Side-chain replacements in a nanobody against the transcriptional repressor SdpR

Target, SdpR: MTFCIEYVTIRSHMQTTHSKFAPGDGSTLPVNDAVWAALSDASRRRILDLLRKKSMTTSELCKCFEFSRFAVMKHLKTLQKGGLVVVERRGRERINHLNPIPLQTMYRRWIRPFEQIPADRLLRLKSIAESTTES

Starting nanobody: EVQLVESGGGLVQPGGSLTLSCAASGFTGTIDIMAWYRQAPGKKRELVAGIMDDGFTDYADSVKGRFTISRDNAKNSVYLQMNSLRAEDTAVYYCAAAYIDSEYPGQVDYWGQGTLVTVSS

Backbone model:
Amino acid sequence: MTFCIEYVTIRSHMQTTHSKFAPGDGSTLPVNDAVWAALSDASRRRILDLLRKKSMTTSELCKCFEFSRFAVMKHLKTLQKGGLVVVERRGRERINHLNPIPLQTMYRRWIRPFEQIPADRLLRLKSIAESTTES
Amino acid sequence: EVQLVESGGGLVQPGGSLTLSCAASGFTGTIDIMAWYRQAPGKKRELVAGIMDDGFTDYADSVKGRFTISRDNAKNSVYLQMNSLRAEDTAVYYCAAAYIDSEYPGQVDYWGQGTLVTVSS
Repeated sequence: MTFCIEYVTIRSHMQTTHSKFAPGDGSTLPVNDAVWAALSDASRRRILDLLRKKSMTTSELCKCFEFSRFAVMKHLKTLQKGGLVVVERRGRERINHLNPIPLQTMYRRWIRPFEQIPADRLLRLKSIAESTTES
Repeated sequence: EVQLVESGGGLVQPGGSLTLSCAASGFTGTIDIMAWYRQAPGKKRELVAGIMDDGFTDYADSVKGRFTISRDNAKNSVYLQMNSLRAEDTAVYYCAAAYIDSEYPGQVDYWGQGTLVTVSS
């Protein structure tokens, strides 16, 4: 089995009757909030891990997960809106390709700048943490 | 708020055909995913067919080759053409819809009230 561990699931999510969620504050953002929303779910991150290895049809992805085929379709649309999946139509097939560009952009904006925290700050934080442990 | 209204159910002989329709109202923009589910007495509700706004379709194995789902994106209407009907297709059929912007990942957001299909001699 090269592309998934197959699960058959009838695990129901807790059914909640929500008419909608409240939007964010709507202020200007330098990063596309759709990318963050797409990444916020563990199942969608598992889908991305599979697509990192190879492109897969929607039908193939439906066979890889214990959650329902409806859930797979909804997750893939969310990933597509975030720009993390690009869809190719080939006849009746829907082929899902990983697009890593939004991840690379997010890495440069939100991860890379924090990798260069000065060493004196890290030593101070370490000293604070160790003194609270020994008291 | 979206409301889904099914129609086209009824009594039909084995081997016959029916077309189910579902009209959506109160929508804003194109509904991302629409589907038909069914529930026979004493059974769990099951996905029969789903269709995405880009035209991708998915079918339960038990109906492949006999049922065809389609949609009209401008009207947010979904249809189920049912051919070669069998007694085991007898159920209440429900229209289902979802938006990806909802807070319910992986779940149906809206259900219709159902339309009864009975297949018997």

All structures and outcomes here were computed, with each verdict resting on how a predicted interface scored and not on any measurement.

1. I33D/D101W was predicted to weaken binding greatly. In the starting nanobody, Ile33 of CDR1 lay against target Phe70, Met73 and Lys74, while Asp101 of CDR3 had no stable partner. The candidate could not be placed reliably on SdpR. A carboxylate is costly to bury against nonpolar groups, which may explain the result, although the tryptophan could also have contributed. The starting nanobody remained the parent sequence.

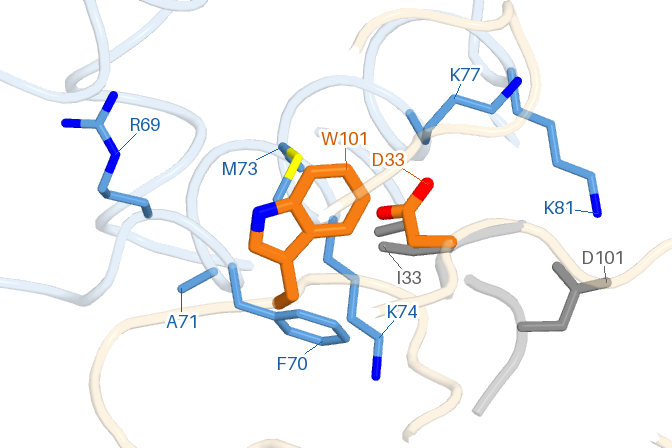
I33D/D101W overlaid on the parent's pose near target Phe70, Met73 and Lys74, with old side chains in gray, new ones in orange and target residues in blue. The close-ups each come from a single predicted structure, whose polar contacts are dashed; some don't hold up in repeat predictions, and the text doesn't count them.

2. With D58W, predicted binding was sharply reduced. Asp58 in CDR2 had formed a salt bridge with target Arg69 and also touched Met73. Tryptophan removed the charge and added a large ring system, and no dependable binding mode emerged. Either the lost ion pair or crowding could account for this, and Asp58 was kept.

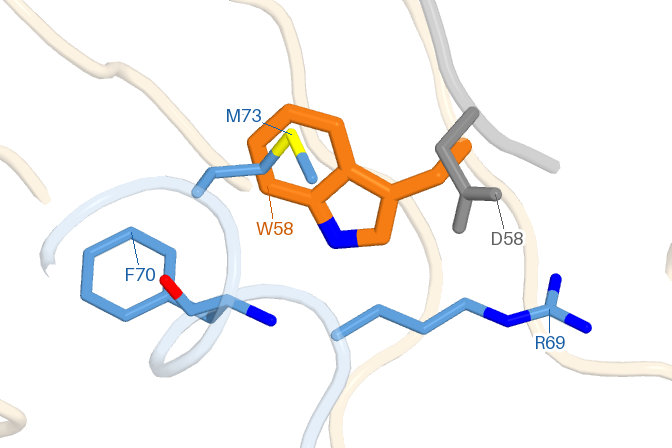
D58W beside target Arg69, Phe70 and Met73.

3. The candidate M52E/Q107D was inferior by the score and was set aside. Met52 in CDR2 had rested among target Met73, Lys77 and Arg94, and Gln107 in CDR3 had made a backbone hydrogen bond to target Lys74. The new complex was too uncertain for its contacts to be read. Adding acids near basic target residues was evidently not enough, perhaps because methionine's nonpolar contact was worth more.

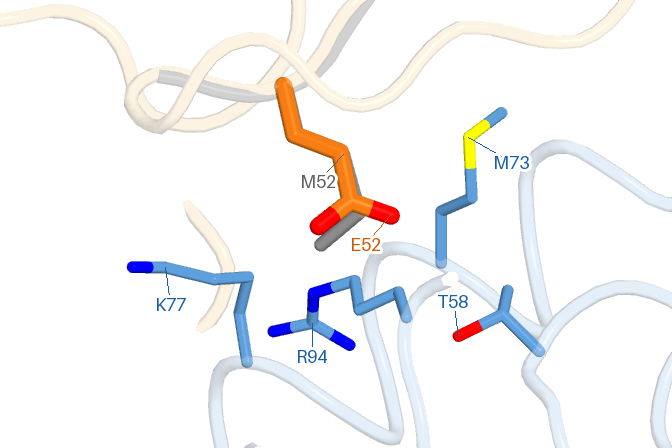
M52E superimposed on the parent's pose, with target Thr58, Met73, Lys77 and Arg94.

4. The modelled interface deteriorated severely with A98S. The methyl group of Ala98 in CDR3 had sat against target Phe70 and Lys74, and with serine the nanobody found no convincing position. Serine adds only a hydroxyl, so a reasonable inference is that a polar group was poorly accommodated beside the target's aromatic ring. The parent sequence kept its alanine.

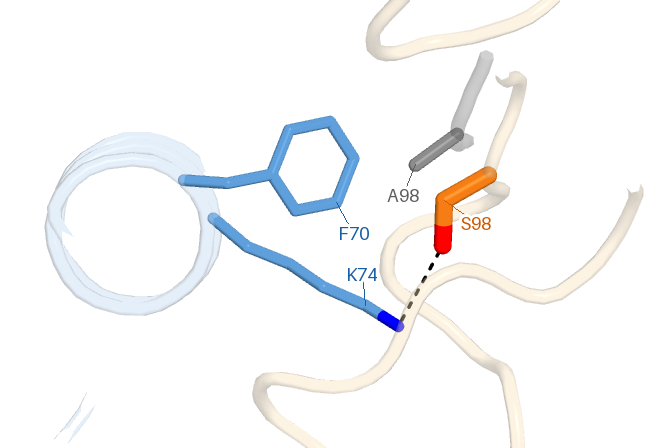
A98S next to target Phe70 and Lys74.

5. I100V was predicted to strengthen binding. Val100 in CDR3 met target Lys77, Thr78 and Lys81, just as isoleucine had, and binder Asp32 gained a contact with target Lys77. Valine is also branched and nonpolar but has one carbon fewer, which may have let the neighbouring CDR1 settle closer. This candidate became the parent sequence.

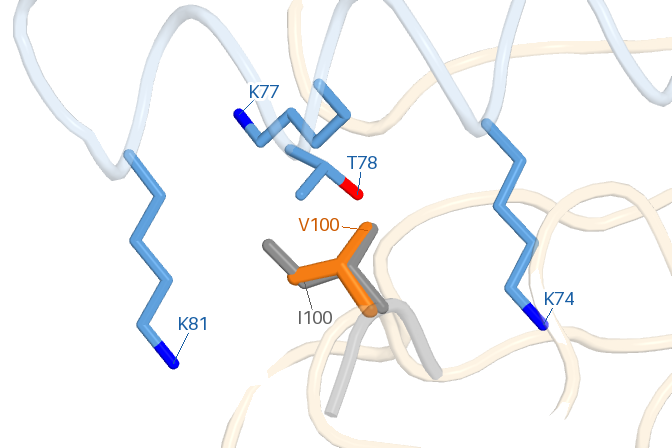
I100V among target Lys74, Lys77, Thr78 and Lys81.

6. For A35F/S102Q, predicted binding was reduced. Phe35 in CDR1 still touched target Phe70, as alanine had, but Gln102 in CDR3 lost the serine's hydrogen bond to target Lys74. The nanobody shifted, parting its Ile33, Leu47 and Asp58 from target Phe70, Arg69 and Met73, respectively. The larger ring may have acted as a wedge, though the two replacements were not tested separately. Neither was kept.

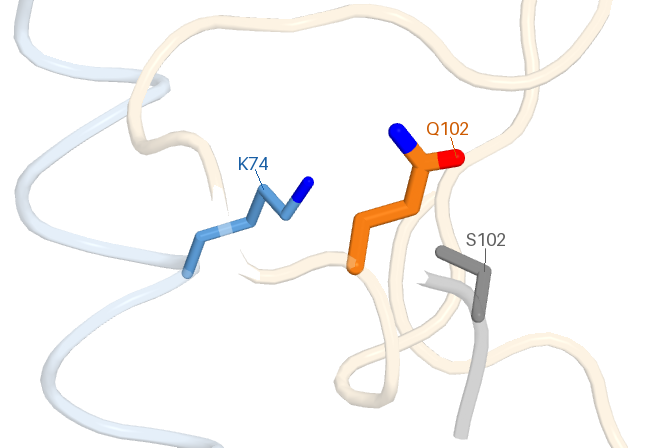
S102Q with target Lys74.

7. A98W scored as inferior to the parent sequence and was dropped. Where Ala98 had met target Phe70 and Lys74, tryptophan lay against Lys74 and Lys77 in an altered pose. Binder Leu47 left target Arg69, binder Asp58 left Met73, and binder Ser102 lost its hydrogen bond to Lys74. Together with the serine result, this suggested that position 98 suited a side chain both small and nonpolar.

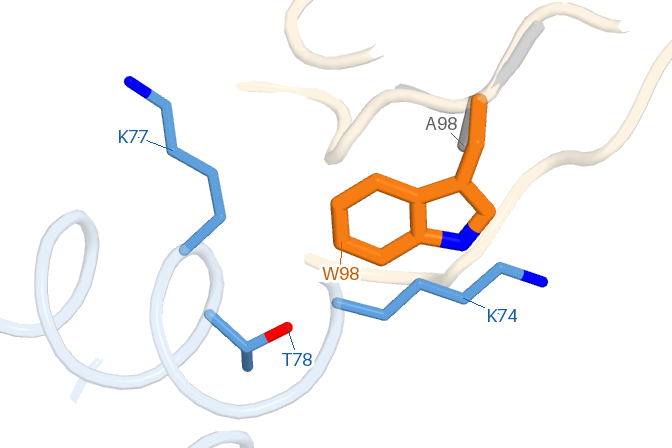
A98W near target Lys74, Lys77 and Thr78, with the parent overlaid on the new pose.

8. I33V/D53N caused a large drop in predicted binding, leaving the parent sequence as it was. Valine shortened the CDR1 side chain that had reached target Phe70, Met73 and Lys74, while asparagine removed the CDR2 charge that had paired with target Lys77. No trustworthy complex was obtained. Both replacements look conservative, yet together they may have cost too much nonpolar contact and electrostatic attraction.

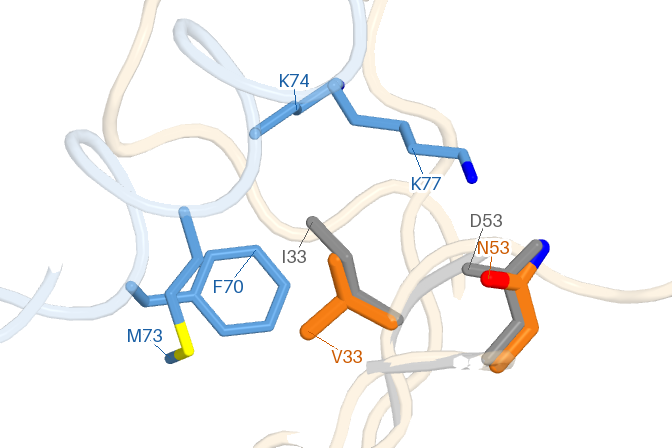
I33V/D53N placed on the parent's pose, with target Phe70, Met73, Lys74 and Lys77.

9. With M52A/F56L, the modelled interface deteriorated markedly. Both CDR2 residues had leaned on target Met73 and Arg94, with binder Met52 also reaching Lys77 and binder Phe56 reaching Thr58. The candidate had no well-defined placement and was discarded. Shrinking both side chains probably left this shared patch poorly covered, although the cost of each remained unknown.

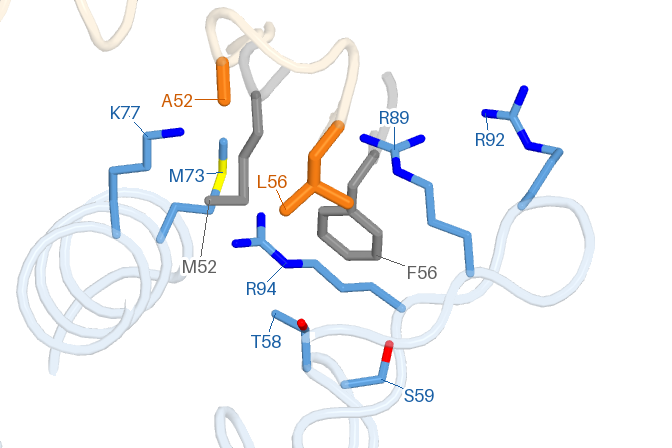
M52A/F56L facing target Thr58, Met73, Lys77 and Arg94.

10. F56Y/P105M improved predicted binding. Tyr56 retained the contacts with target Thr58, Met73 and Arg94 and added a hydrogen bond to the backbone of Ser59. In CDR3, Pro105 had only grazed target Asp41, Arg44 and His75, whereas the longer, flexible methionine lay against Ala34, Ala37 and Thr78, whose methyl groups plausibly suited it. As the pose adjusted, binder Asp54 met target Arg89 and binder Val100 gained a backbone hydrogen bond to Lys81. Binder Ser102, Tyr104 and Gln107 gave up their hydrogen bonds to target Lys74, though Gln107 now rested against it. The gain belonged to the pair, and both entered the parent sequence.

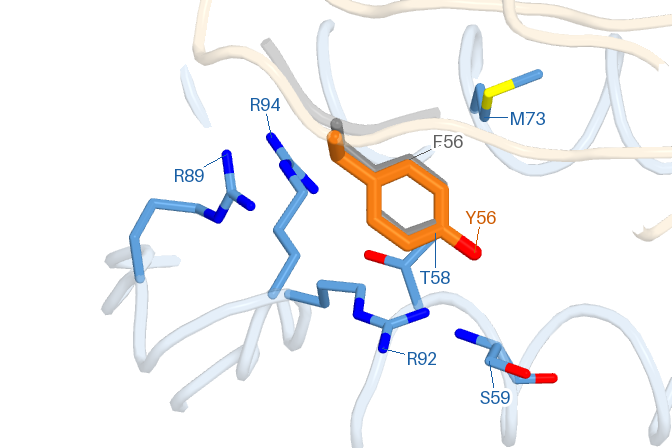
F56Y with target Thr58, Ser59, Met73 and Arg94.

11. D53F/G55P was far inferior by the score and was not retained. In CDR2, Asp53 had formed a salt bridge with target Lys77, while Gly55 had only brushed target Arg89. The candidate's position on SdpR was unresolved. Phenylalanine cannot supply the ion pair, and proline forbids many backbone conformations open to glycine, so lost charge and a distorted loop were both possible causes.

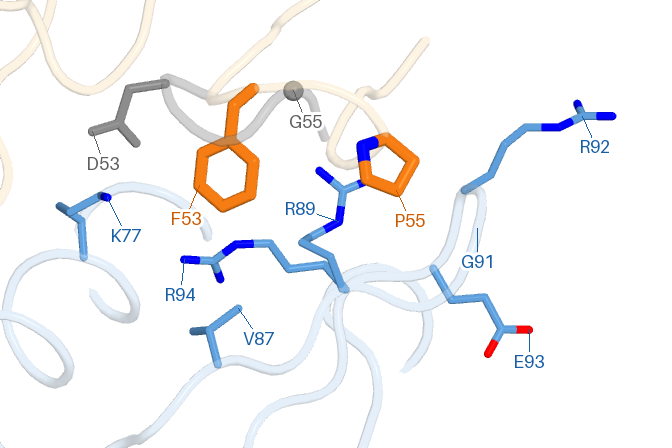
D53F/G55P mapped onto the parent's pose near target Lys77, Val87, Arg89 and Arg94.

12. D109Y was predicted to weaken binding severely. Asp109 in CDR3 had been paired with target Lys74 in a salt bridge, and the tyrosine candidate gave no credible docking arrangement. As a lone replacement, it pointed to the value of a compact acid here, although the loss of charge could not be separated from the gain in bulk. Asp109 stayed.

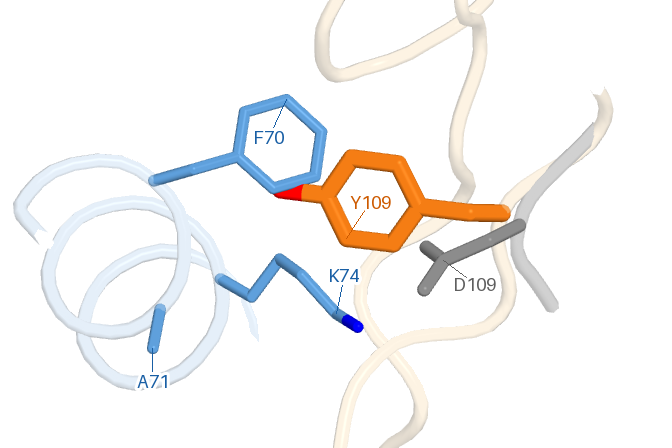
D109Y overlaid on the parent's pose, with target Phe70, Ala71 and Lys74.

13. The modelled interface improved with G50A/Y56F. Gly50 in CDR2 had scarcely reached target Met73, and alanine's methyl group now made firm contact with it. Returning binder position 56 to phenylalanine removed the hydrogen bond to target Ser59 but preserved the contacts with Thr58, Met73 and Arg94. That bond thus appeared dispensable. Filling a small gap beside target Met73 may have helped, though neither replacement was tried alone. Both were carried into the parent sequence.

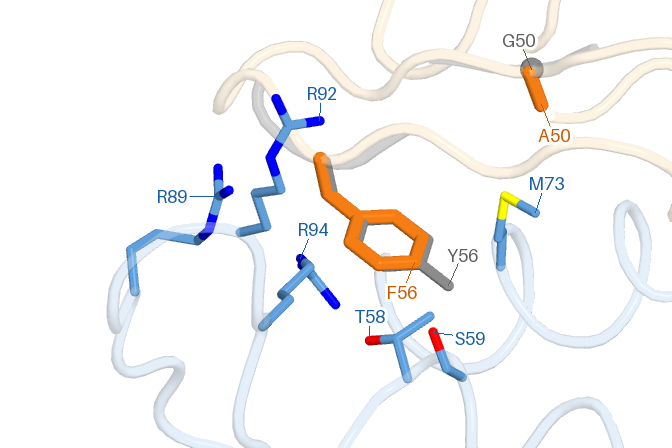
G50A/Y56F beside target Thr58, Ser59, Met73 and Arg94.

14. With I33V/A50I, predicted binding was greatly reduced. Val33 kept target Phe70 and Met73 but no longer reached Lys74, while Ile50 touched target Phe70 as well as Met73. Binder Tyr59 gained a backbone hydrogen bond to target Arg69. However, binder Leu47 came away from Phe70, binder Asp58 left Met73, and binder Gln107 lost a hydrogen bond to His75. Moving bulk from position 33 to position 50 seemed to disturb the surrounding fit, and the parent sequence stood.

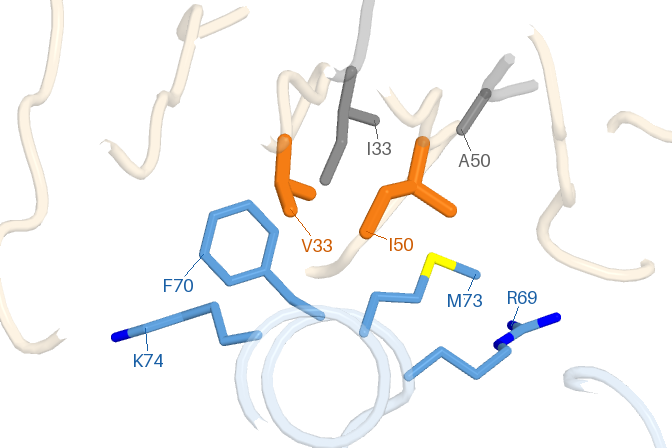
I33V/A50I around target Arg69, Phe70, Met73 and Lys74.

15. V100I/Q107D was predicted to weaken binding. Ile100 added a contact with target Lys74 but lost the backbone hydrogen bond to Lys81. Gln107 had lain against target Lys74 and hydrogen-bonded to His75 and Thr78, whereas the shorter aspartate bonded to target Ser68. In the shifted complex, target Phe70 gained binder Val108 but lost framework Tyr37 and Leu47, and binder Met105 left target Ala34. The result agreed with the earlier preference for Val100, although Asp107 may have shared the blame. Neither replacement was adopted.

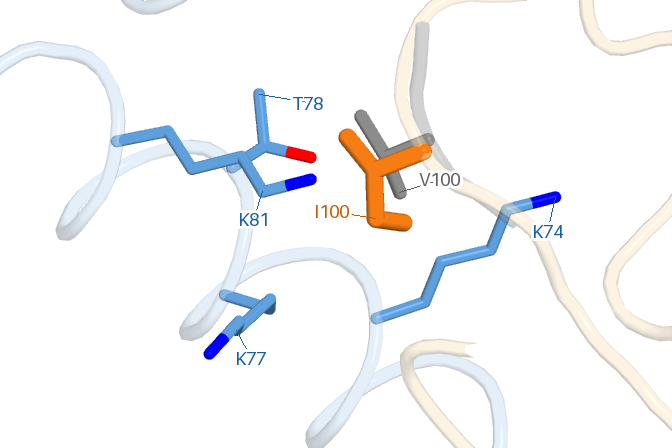
V100I with target Lys74, Lys77, Thr78 and Lys81, the parent superimposed on the new pose.

16. Q107W/D109Y made the modelled interface deteriorate sharply. Trp107 touched target Lys74 and Lys77 and kept a hydrogen bond to Thr78, but not to His75. Tyr109 stayed against target Lys74, with a hydrogen bond in place of the salt bridge. The nanobody moved, bringing its Met105 to target Leu29 while its Tyr37, Leu47 and Asp58 lost target Phe70, Arg69 and Met73, respectively. Since D109Y had been damaging alone, it may explain much of this result. The candidate was rejected.

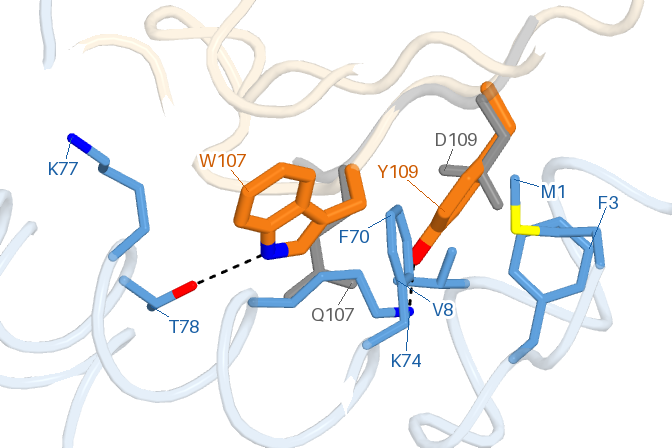
Q107W/D109Y near target Phe70, Lys74, Lys77 and Thr78, with the parent placed on the new pose.

17. By the score, F56Q/M105Y was far inferior to the parent sequence. Phe56 had covered target Thr58, Met73 and Arg94, and Met105 had extended across target Ala34, Ala37, Thr78 and Lys81. No reliable complex was predicted, so the new contacts could not explain the loss. Polar glutamine may have been a poor substitute for the ring, or tyrosine too rigid for the methionine's site. Neither was carried forward.

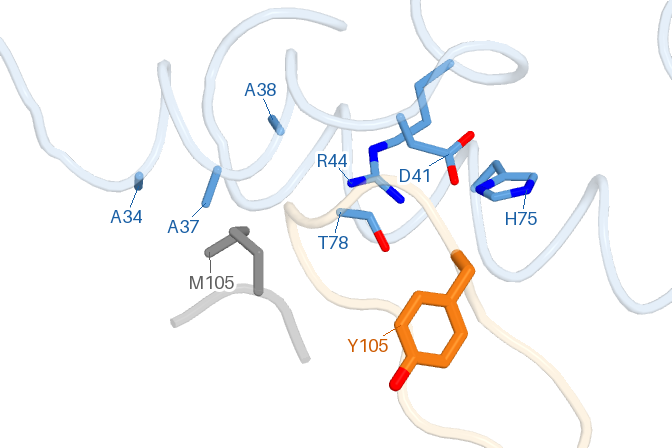
M105Y overlaid on the parent's pose near target Ala34, Ala37, Ala38 and Thr78.

The best design overall was candidate 13, which differed from the start by G50A/I100V/P105M. Its interface was modelled with confidence, and its predicted binding was greatly improved over that of the starting nanobody.

Final nanobody: EVQLVESGGGLVQPGGSLTLSCAASGFTGTIDIMAWYRQAPGKKRELVAAIMDDGFTDYADSVKGRFTISRDNAKNSVYLQMNSLRAEDTAVYYCAAAYVDSEYMGQVDYWGQGTLVTVSS

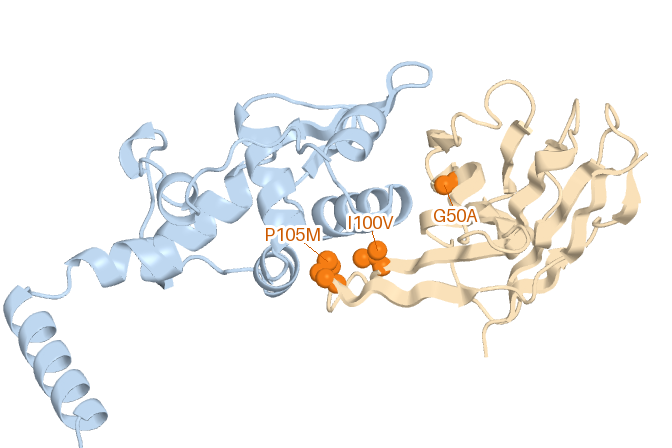
The whole final complex, with SdpR in pale blue, the nanobody in pale orange and the side chains changed by G50A/I100V/P105M as orange spheres.

Against SdpR, the predictions favored a closely fitted nonpolar surface around the helix bearing target Phe70 and Met73. Binder Ile33, Ala35, Tyr37, Leu47 and Ala98 surrounded the phenylalanine, while binder Ile33, Ala50, Met52 and an aromatic ring at position 56 covered the methionine. Alanine was preferred to both serine and tryptophan at position 98. The case for alanine at positions 35 and 50, and for the larger residues at 33, 52 and 56, rested on paired replacements.

Around this core, the predictions favored acids placed to meet the target's basic side chains. Binder Asp58 paired with target Arg69 and binder Asp109 with target Lys74, and replacing either alone with a large aromatic residue was very costly. Binder Asp53 and Asp32 paired with target Lys77 and Lys81, respectively, and binder Asp54 with target Arg89 and Arg94. In CDR3, valine was favored over isoleucine at position 100, and the best design combined it with a flexible nonpolar Met105 near target Ala34 and Ala37 and a Gln107 that hydrogen-bonded to target His75 and Thr78.

The predictions argued against candidates that put polar groups into the core, trimmed its large side chains, crowded its alanine positions or gave up established salt bridges. New acids at binder positions 33, 52 and 107 appeared only in inferior candidates, despite the basic target residues nearby.